An arginine on one strand of the target, the type VI secretion system needle protein Hcp from Gilvibacter, stands between a patch of hydrophobic side chains and a set of polar loops. The binder is a 114-residue nanobody that lays its CDR3 alongside this arginine. All structures and outcomes here are a prediction model's reading of the interface, and none is a laboratory measurement.

Target sequence: MFGQDMPADSVKFPDDFFGRYTGMLTIDNGSNVQEIEMSFELSVTDTLGVYNYVLGYQGQAPREYLLKTVDAVKGLYQVDEQNDIVLDARLVGQTLISIFEVQGNLITTREEFFTDGRMIFEITMVQTDKPEISGGTSEEIPEVKSYPVRVVQRAYLTRRD

Starting nanobody: QVQLQESGGGLVQAGGSLRLSCAASGSIISKLIMGWYRQAPGKQREFVAISNPKRTEYAGSVKGRFTISRDNAKNTVYLQMNSLEPEDTAVYYCNVGITFLSYWGQGTQVTVSA

The two are predicted to dock like this:
């Protein structure tokens, strides 16, 4: 007879991270660095497993998307932009990650949540038609496509209580 | 790549009307969040109106005077501006949001004389 110990600091996504986070978004395109105000919100809807996922960029109307649960055990979600665009997302630990291509841009988004009310929002972007190719010089050296990073966006956001 | 071209700006007397157009390249603007923004000299760009498939929203300062609409067959969004006042003077920009990206037009000048 012995009970199973529960993890001391187990978290429930997205429940433990609901709220509105604000901060400054840094946009670095390799030639220039800009900062704009940014907000991010997660909150409940009337539908189980479906949550508000709202992006706010300085001076723009908010982008009201949905975060939909696909398989919580496997960490599988979707961001539904409510315009026929649906982005697959995977939760690994406390980081929600998506990779998608739109109009020749391959984009990775990361939202890393912390139990103290912080989050890190990050986007990287490369151009899919402009890899640098190397290797492929023998059967022992495979061909590699390397994609130079064109833009990085990063924000350190804090939940408002 | 989405490209946006605004037109229809100009000089108009207070109380007059103008209709702005934003023509978009590409085939599916009917499902995107499209908006109008404006920037007066020395000020930050500010929200004017948005349209998405489900609703429209307006800045309080333009409610009842401005109307956003779409012509999906022409891939064009319009801003009908009535009862114009000198404080409406600005460069007006069209914007579309796709995923985590924003595309902006070059802008069209609206000048409202007293």
């Amino acid at each position: 007879m012995f009970g199973q110990d529960m993890p001391a600091d187990s978290v429930k996504f997205p429940d433990d991270f609901f709220g509105r986070y604000t901060g400054m978004l840094t946009i670095d395109n390799g030639s220039n660095v800009q900062e704009i105000e940014m907000s991010f919100e997660l909150s409940v809807t009337d539908t189980l497993g479906v949550y508000n996922y709202v992006l706010g960029y300085q001076g723009q109307a908010p982008r009201e998307y949905l975060l939909k649960t696909v398989d919580a055990v496997k960490g599988l979600y979707q961001v539904d932009e409510q315009n026929d665009i649906v982005l697959d997302a995977r939760l690994v630990g406390q980081t929600l990650i998506s990779i998608f291509e739109v109009q020749g841009n391959l984009i990775t988004t990361r939202e890393e949540f912390f139990t103290d009310g912080r989050m890190i929002f990050e986007i990287t972007m490369v151009q899919t038609d402009k890899p640098e190719i190397s290797g492929g010089t023998s059967e022992e050296i495979p061909e590699v496509k390397s994609y130079p990073v064109r833009v990085v966006q990063r924000a350190y956001l804090t939940r408002r209580d | 790549q989405v490209q946006l071209q605004e037109s229809g700006g100009g000089l108009v007397q207070a109380g007059g009307s103008l209709r702005l157009s934003c023509a978009a390249s590409g085939s599916i603007i009917s499902k995107l969040i499209m908006g109008w923004y404006r920037q007066a000299p020395g000020k930050q760009r500010e929200f004017v109106a948005i349209s998405n498939p489900k609703r429209t929203e307006y800045a309080g300062s333009v409610k009842g005077r401005f109307t956003i609409s779409r012509d999906n067959a022409k891939n064009t969004v319009y801003l009908q501006m009535n009862s114009l006042e000198p404080e409406d003077t600005a460069v007006y920009y069209c914007n579309v949001g796709i995923t985590f990206l924003s595309y902006w037009g070059q802008g069209t000048q609206v000048t409202v004389s007293a």

Numbering runs sequentially along each chain and follows no antibody scheme. The arginine is target R63, and at the start it hydrogen-bonds with binder T99, L101 and S102. Binder F100 rests among target Y53, L55, F100, T109, F121 and I123. Outside CDR3, binder K31 and R55 form salt bridges with target D84 and E64, respectively. Every swap is in the binder, and each mutant is compared with the parent sequence, meaning the best design so far.

Predicted affinity for F100Y is an improvement over the starting design. The CDR3 ring keeps its hydrophobic neighbours, and its new hydroxyl hydrogen-bonds to target Y53. The pocket seems to suit an aromatic ring that can also reach this polar partner. The mutant becomes the parent sequence.

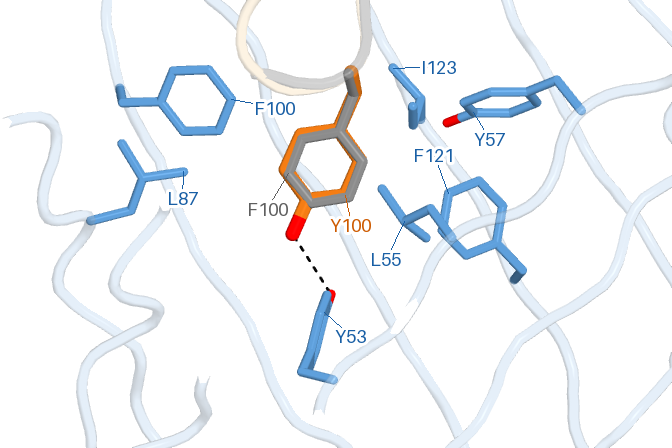
F100Y, with the old side chain in gray, the new one in orange and target residues including Y53, L55, F100 and F121 in blue. In every panel, a dashed line is a polar contact in that particular model; some don't hold up in repeat predictions, and the text doesn't count them.

With T99S, the modelled complex seems just as tightly bound as the parent. Serine keeps this CDR3 position's backbone hydrogen bonds to target R63, Y65 and E81. It gives up threonine's packing against target E81, I85, F100 and V102 but adds a side-chain hydrogen bond to E81, and the changes may roughly cancel. The parent sequence stays as it is.

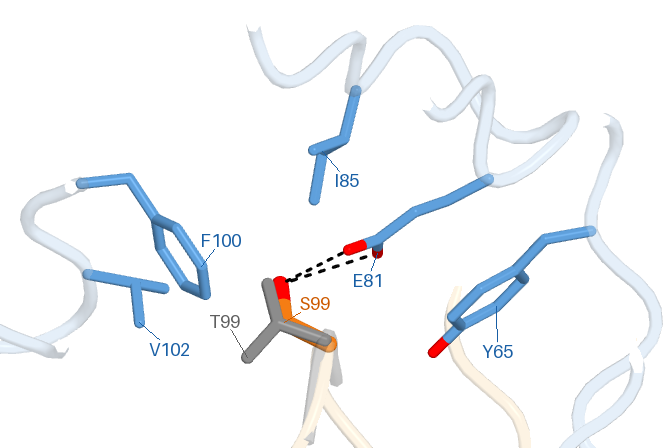
T99S beside target Y65, E81, I85, F100 and V102.

The predicted outcome of I98F+T99S is a gain in binding. In CDR3, isoleucine 98 lies against target I85 and V102, and phenylalanine covers both while extending to Q103. Binder S99 again bonds to target E81, though its backbone bond to R63 is gone, and binder L32 now meets target N83. Since T99S alone makes no real difference, the larger ring probably supplies the gain, by itself or in combination with the serine. Both swaps enter the parent sequence.

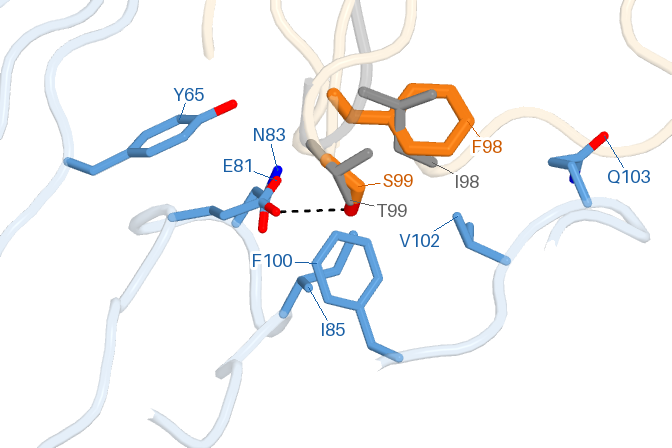
I98F+T99S among target E81, N83, I85, V102 and Q103.

The likely effect of F98Y is that binding gets weaker. The ring still touches target I85 and V102, but a hydrogen bond to Q103 replaces the packing against it, and binder Q1 loses its backbone bond to that same glutamine. The added hydroxyl may disturb more than it contributes. The parent keeps F98.

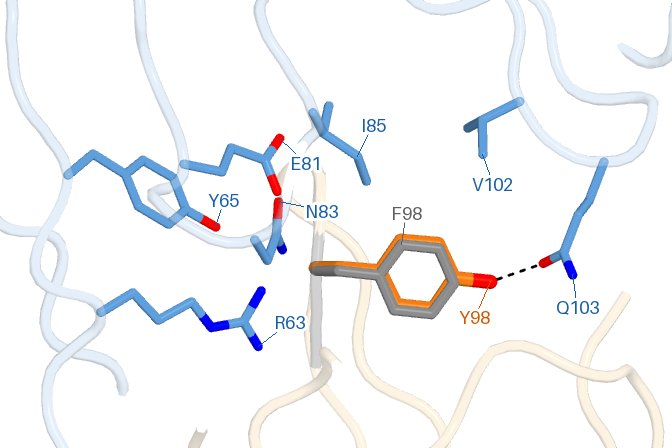
F98Y near target I85, V102 and Q103.

For P53A, computed affinity shows no departure from the parent. Neither proline nor alanine at this CDR2 position makes a lasting contact with the target, so the interface has little to gain or lose. The swap is not carried forward.

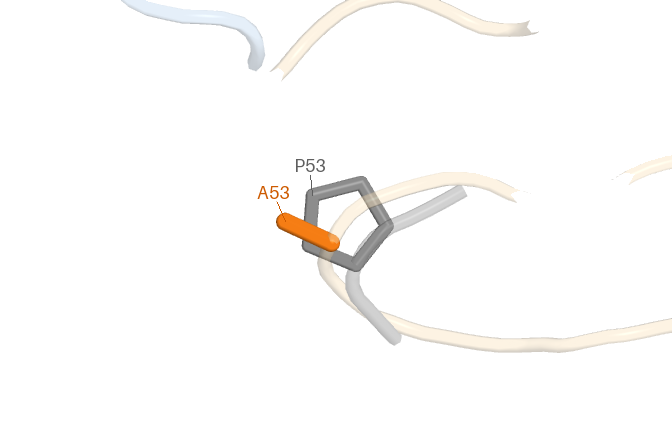
P53A, with no target residue near enough to be drawn.

With R55G+G97P, the predicted complex seems more loosely bound. Glycine at 55 removes the CDR2 salt bridge to target E64. Proline at 97 in CDR3 presses on target R63, which glycine only grazes, while the hydrogen bonds from binder S102 to R63 and from binder Q1 to target Q103 disappear. The lost charge pair or the crowding of R63 could be responsible, and this mutant cannot separate them. Neither swap is kept.

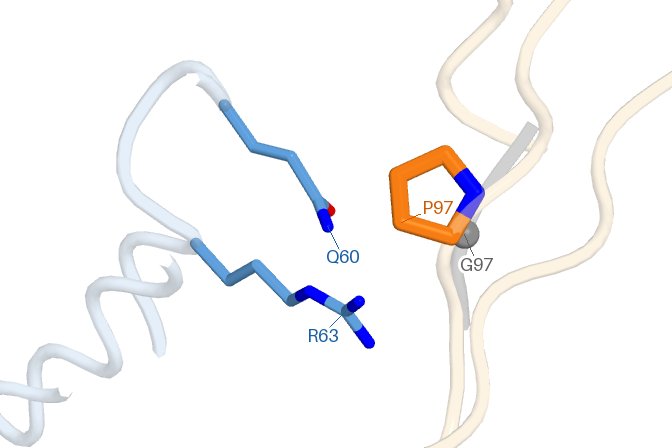
G97P next to target Q60 and R63.

The expected outcome of I33V is no real change in binding. This CDR1 isoleucine only brushes target P62 in the parent, and the shorter valine has no stable contact at all. So marginal a touch is apparently worth little. The parent is unchanged.

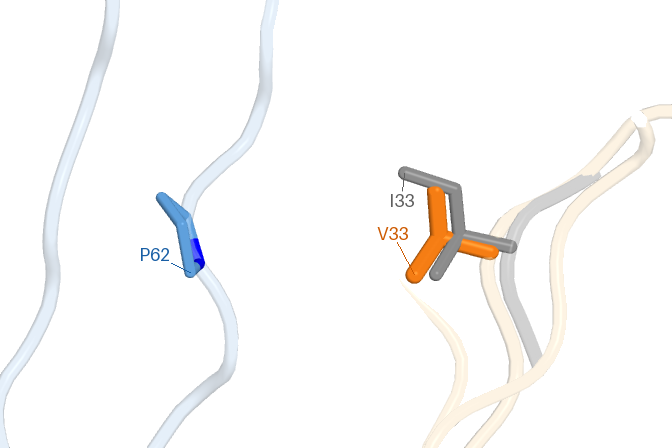
I33V near target P62.

The likely effect of G97L+Y100W is that binding gets much weaker. Leucine adds bulk against target Q60, A61 and R63. Tryptophan stays in the pocket but lacks the hydrogen bond to target Y53 and the contact with L87. Next door, binder L101 comes away from target I107 and M125, and binder S102 loses its bond to Q60. The larger side chains may push CDR3 out of its seat, though the blame cannot be assigned to either one. Both are dropped.

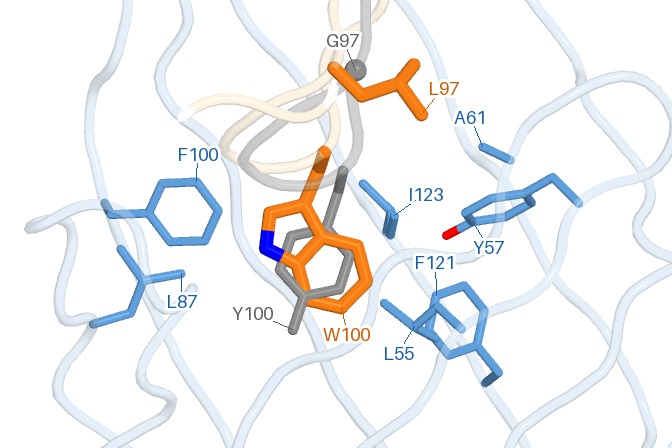
G97L+Y100W with target L55, A61, L87, F100, F121 and I123.

Predicted affinity for F98V is a decline from the parent. Phenylalanine covers target I85, V102 and Q103, whereas valine only skims R63, E81 and I85. Binder L32 also loses touch with target N83. Valine appears too short to fill this surface, and F98 stays.

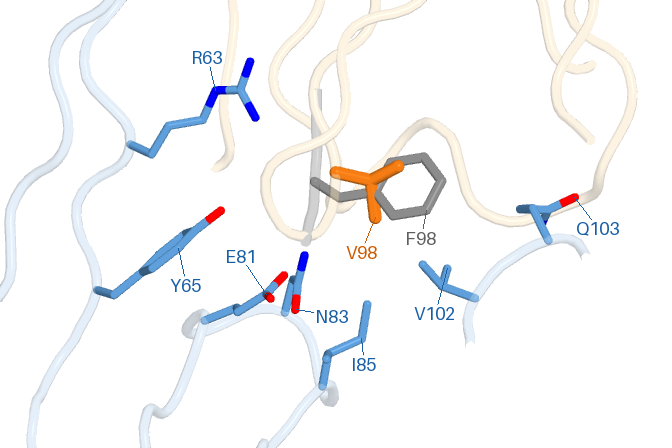
F98V facing target R63, E81, I85, V102 and Q103.

With S102A+Y103D, the modelled complex seems far more loosely bound. The mutant cannot be placed on the target with confidence, so its contacts are unknown. In the parent, binder S102 hydrogen-bonds to target Q60 and R63, which an alanine side chain cannot do, and binder Y103 only just reaches target Q103. The missing hydroxyl, the new charge or an altered CDR3 shape could each contribute. Neither swap is retained.

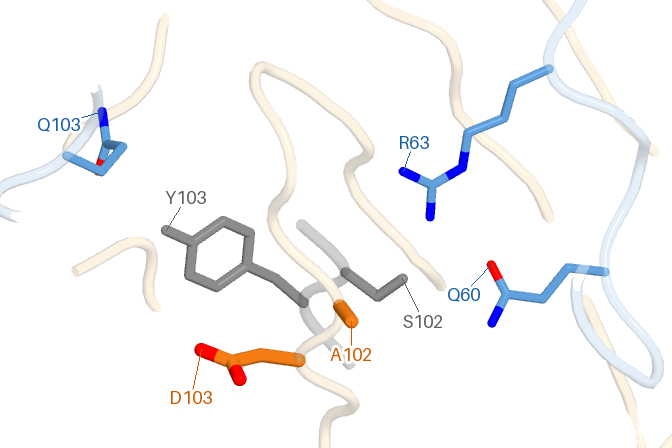
S102A+Y103D laid onto the parent's pose, with target Q60, R63 and Q103.

The predicted outcome of L101R is a loss of binding. Arginine preserves this CDR3 position's backbone bond to target R63 and its contact with I107, but not leucine's contact with M125. Binder Q1 and F98 also let go of target Q103, and binder S99 loses its backbone bond to target Y65. A long, charged side chain probably sits poorly on this hydrophobic patch, so close to the positive R63. The parent keeps L101.

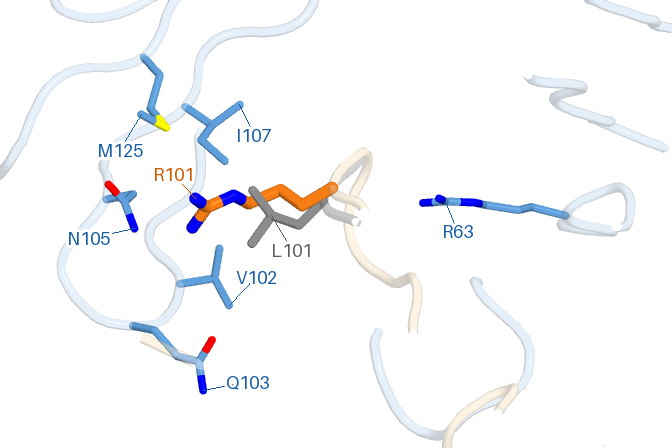
L101R among target R63, V102, I107 and M125.

The likely effect of Y100L is that binding gets much weaker. No reliable pose emerges for this mutant. Leucine is hydrophobic, but it has neither the flat ring that spans the pocket nor the hydroxyl that reaches target Y53. Because phenylalanine does hold a pose in the starting design, the ring is probably the greater loss. Y100 remains in the parent.

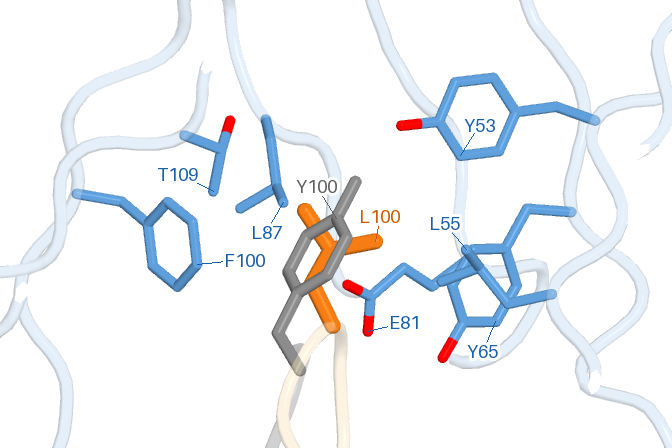
Y100L with target Y53, L55, L87, F100 and T109.

For R55H+S99T, computed affinity declines from the parent. Histidine makes no lasting contact where arginine pairs with target E64. Threonine regains packing on target I85 and F100 but lacks serine's side-chain bond to E81 and backbone bond to Y65, and binder F98 slips off target Q103. Threonine and serine score alike in the earlier comparison, which points toward the salt bridge, but that parent lacks F98, so either swap may matter here. Both are discarded.

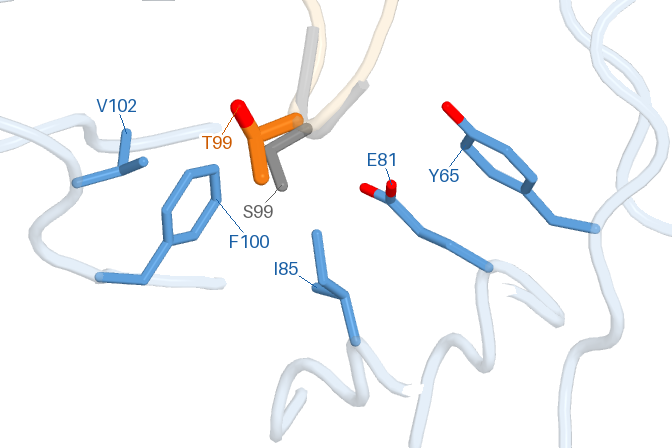
S99T beside target Y65, E81, I85, F100 and V102.

With S99P, the predicted complex seems far more loosely bound. Proline has no backbone NH or hydroxyl to offer, and the hydrogen bonds to target Y65 and E81 give way to packing on E81, I85 and F100. Binder F98 leaves target I85, and binder Q1 and L32 lose contacts too. New bonds from the binder F98 backbone to target R63 and from binder Y103 to target N105 suggest a shifted loop, and they evidently do not compensate. The parent keeps S99.

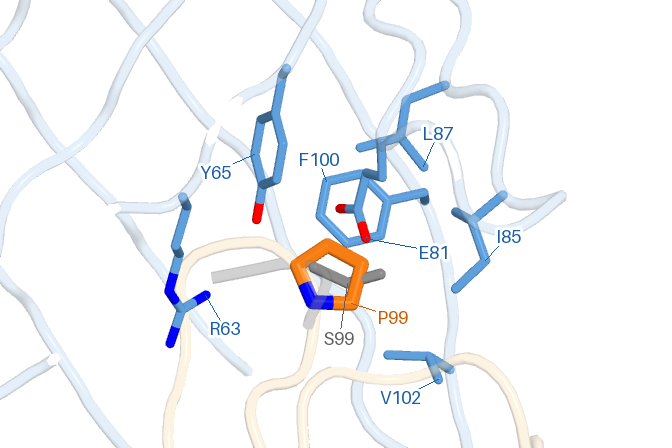
S99P near target R63, Y65, E81, I85 and F100.

The expected outcome of S102T is no real change in binding. Threonine retains the hydrogen bond to target R63 and loses the one to Q60, which suggests that the Q60 bond is dispensable. The parent sequence stays the same.

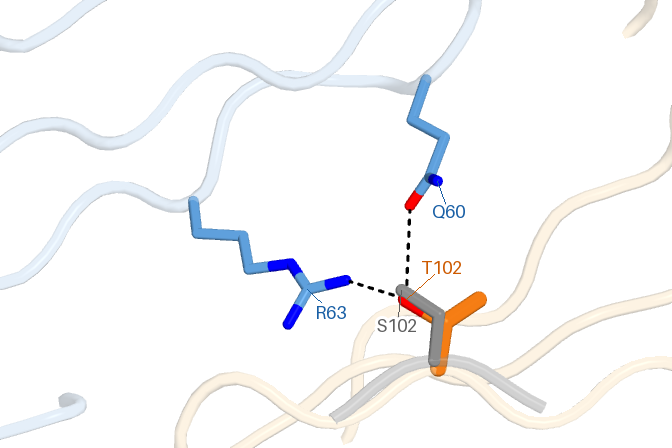
S102T with target Q60 and R63.

The likely effect of I33Q is that binding gets much stronger. Where isoleucine only brushes target P62, the longer, polar glutamine hydrogen-bonds to its backbone. This plausibly anchors CDR1 to a carbonyl that neither isoleucine nor valine can satisfy. The gain comes even though binder S99 loses its backbone bond to target Y65 and binder S102 its bond to Q60. The swap is carried forward.

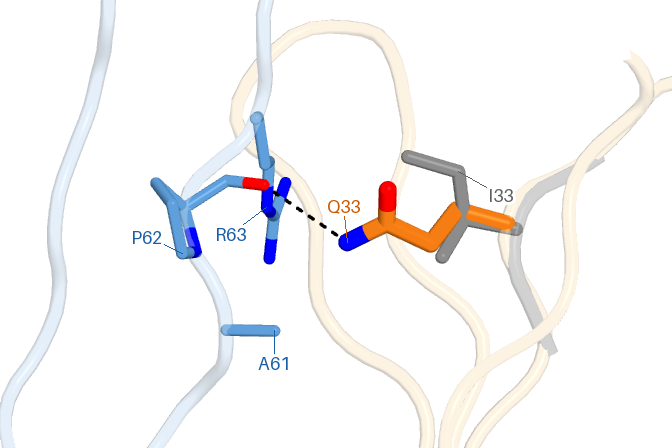
I33Q beside target A61, P62 and R63.

The best design overall is I33Q+I98F+T99S+F100Y. It is predicted to bind far better than the starting nanobody, and its interface is modelled with confidence.

Final nanobody: QVQLQESGGGLVQAGGSLRLSCAASGSIISKLQMGWYRQAPGKQREFVAISNPKRTEYAGSVKGRFTISRDNAKNTVYLQMNSLEPEDTAVYYCNVGFSYLSYWGQGTQVTVSA

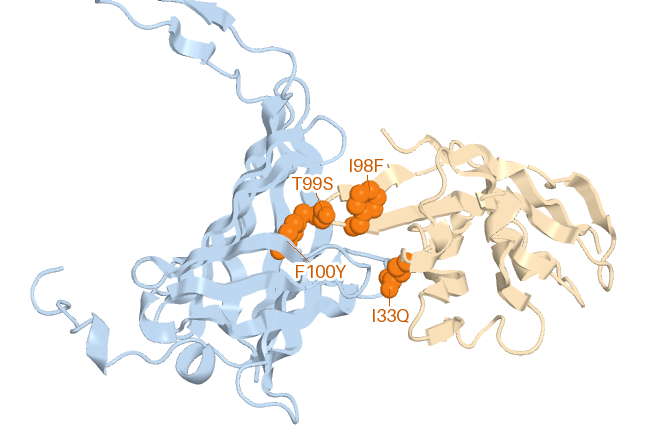
The final complex, with the target in pale blue, the binder in pale orange and the side chains that differ from the start as orange spheres.

Against this target, the predictions favor an interface carried mainly by binder positions 98 to 102. Position 100 takes an aromatic ring, preferably tyrosine, to fill the hydrophobic pocket and bond to target Y53. Position 98 does best with phenylalanine across target I85, V102 and Q103, and position 101 with leucine on I107 and M125. Small hydroxyl residues suit positions 99 and 102, with the backbone of 99 free to bond to target E81 and the side chain of 102 meeting R63. Outside CDR3, the predictions strongly favor glutamine at 33, reaching the backbone of target P62. More tentatively, they favor keeping arginine at 55 opposite target E64.

The predictions disfavor leucine at binder position 100, valine or tyrosine at 98, proline at 99 and arginine at 101. Proline or leucine at 97, tryptophan at 100, alanine at 102 and aspartate at 103 also call for caution, although each is seen only alongside another swap.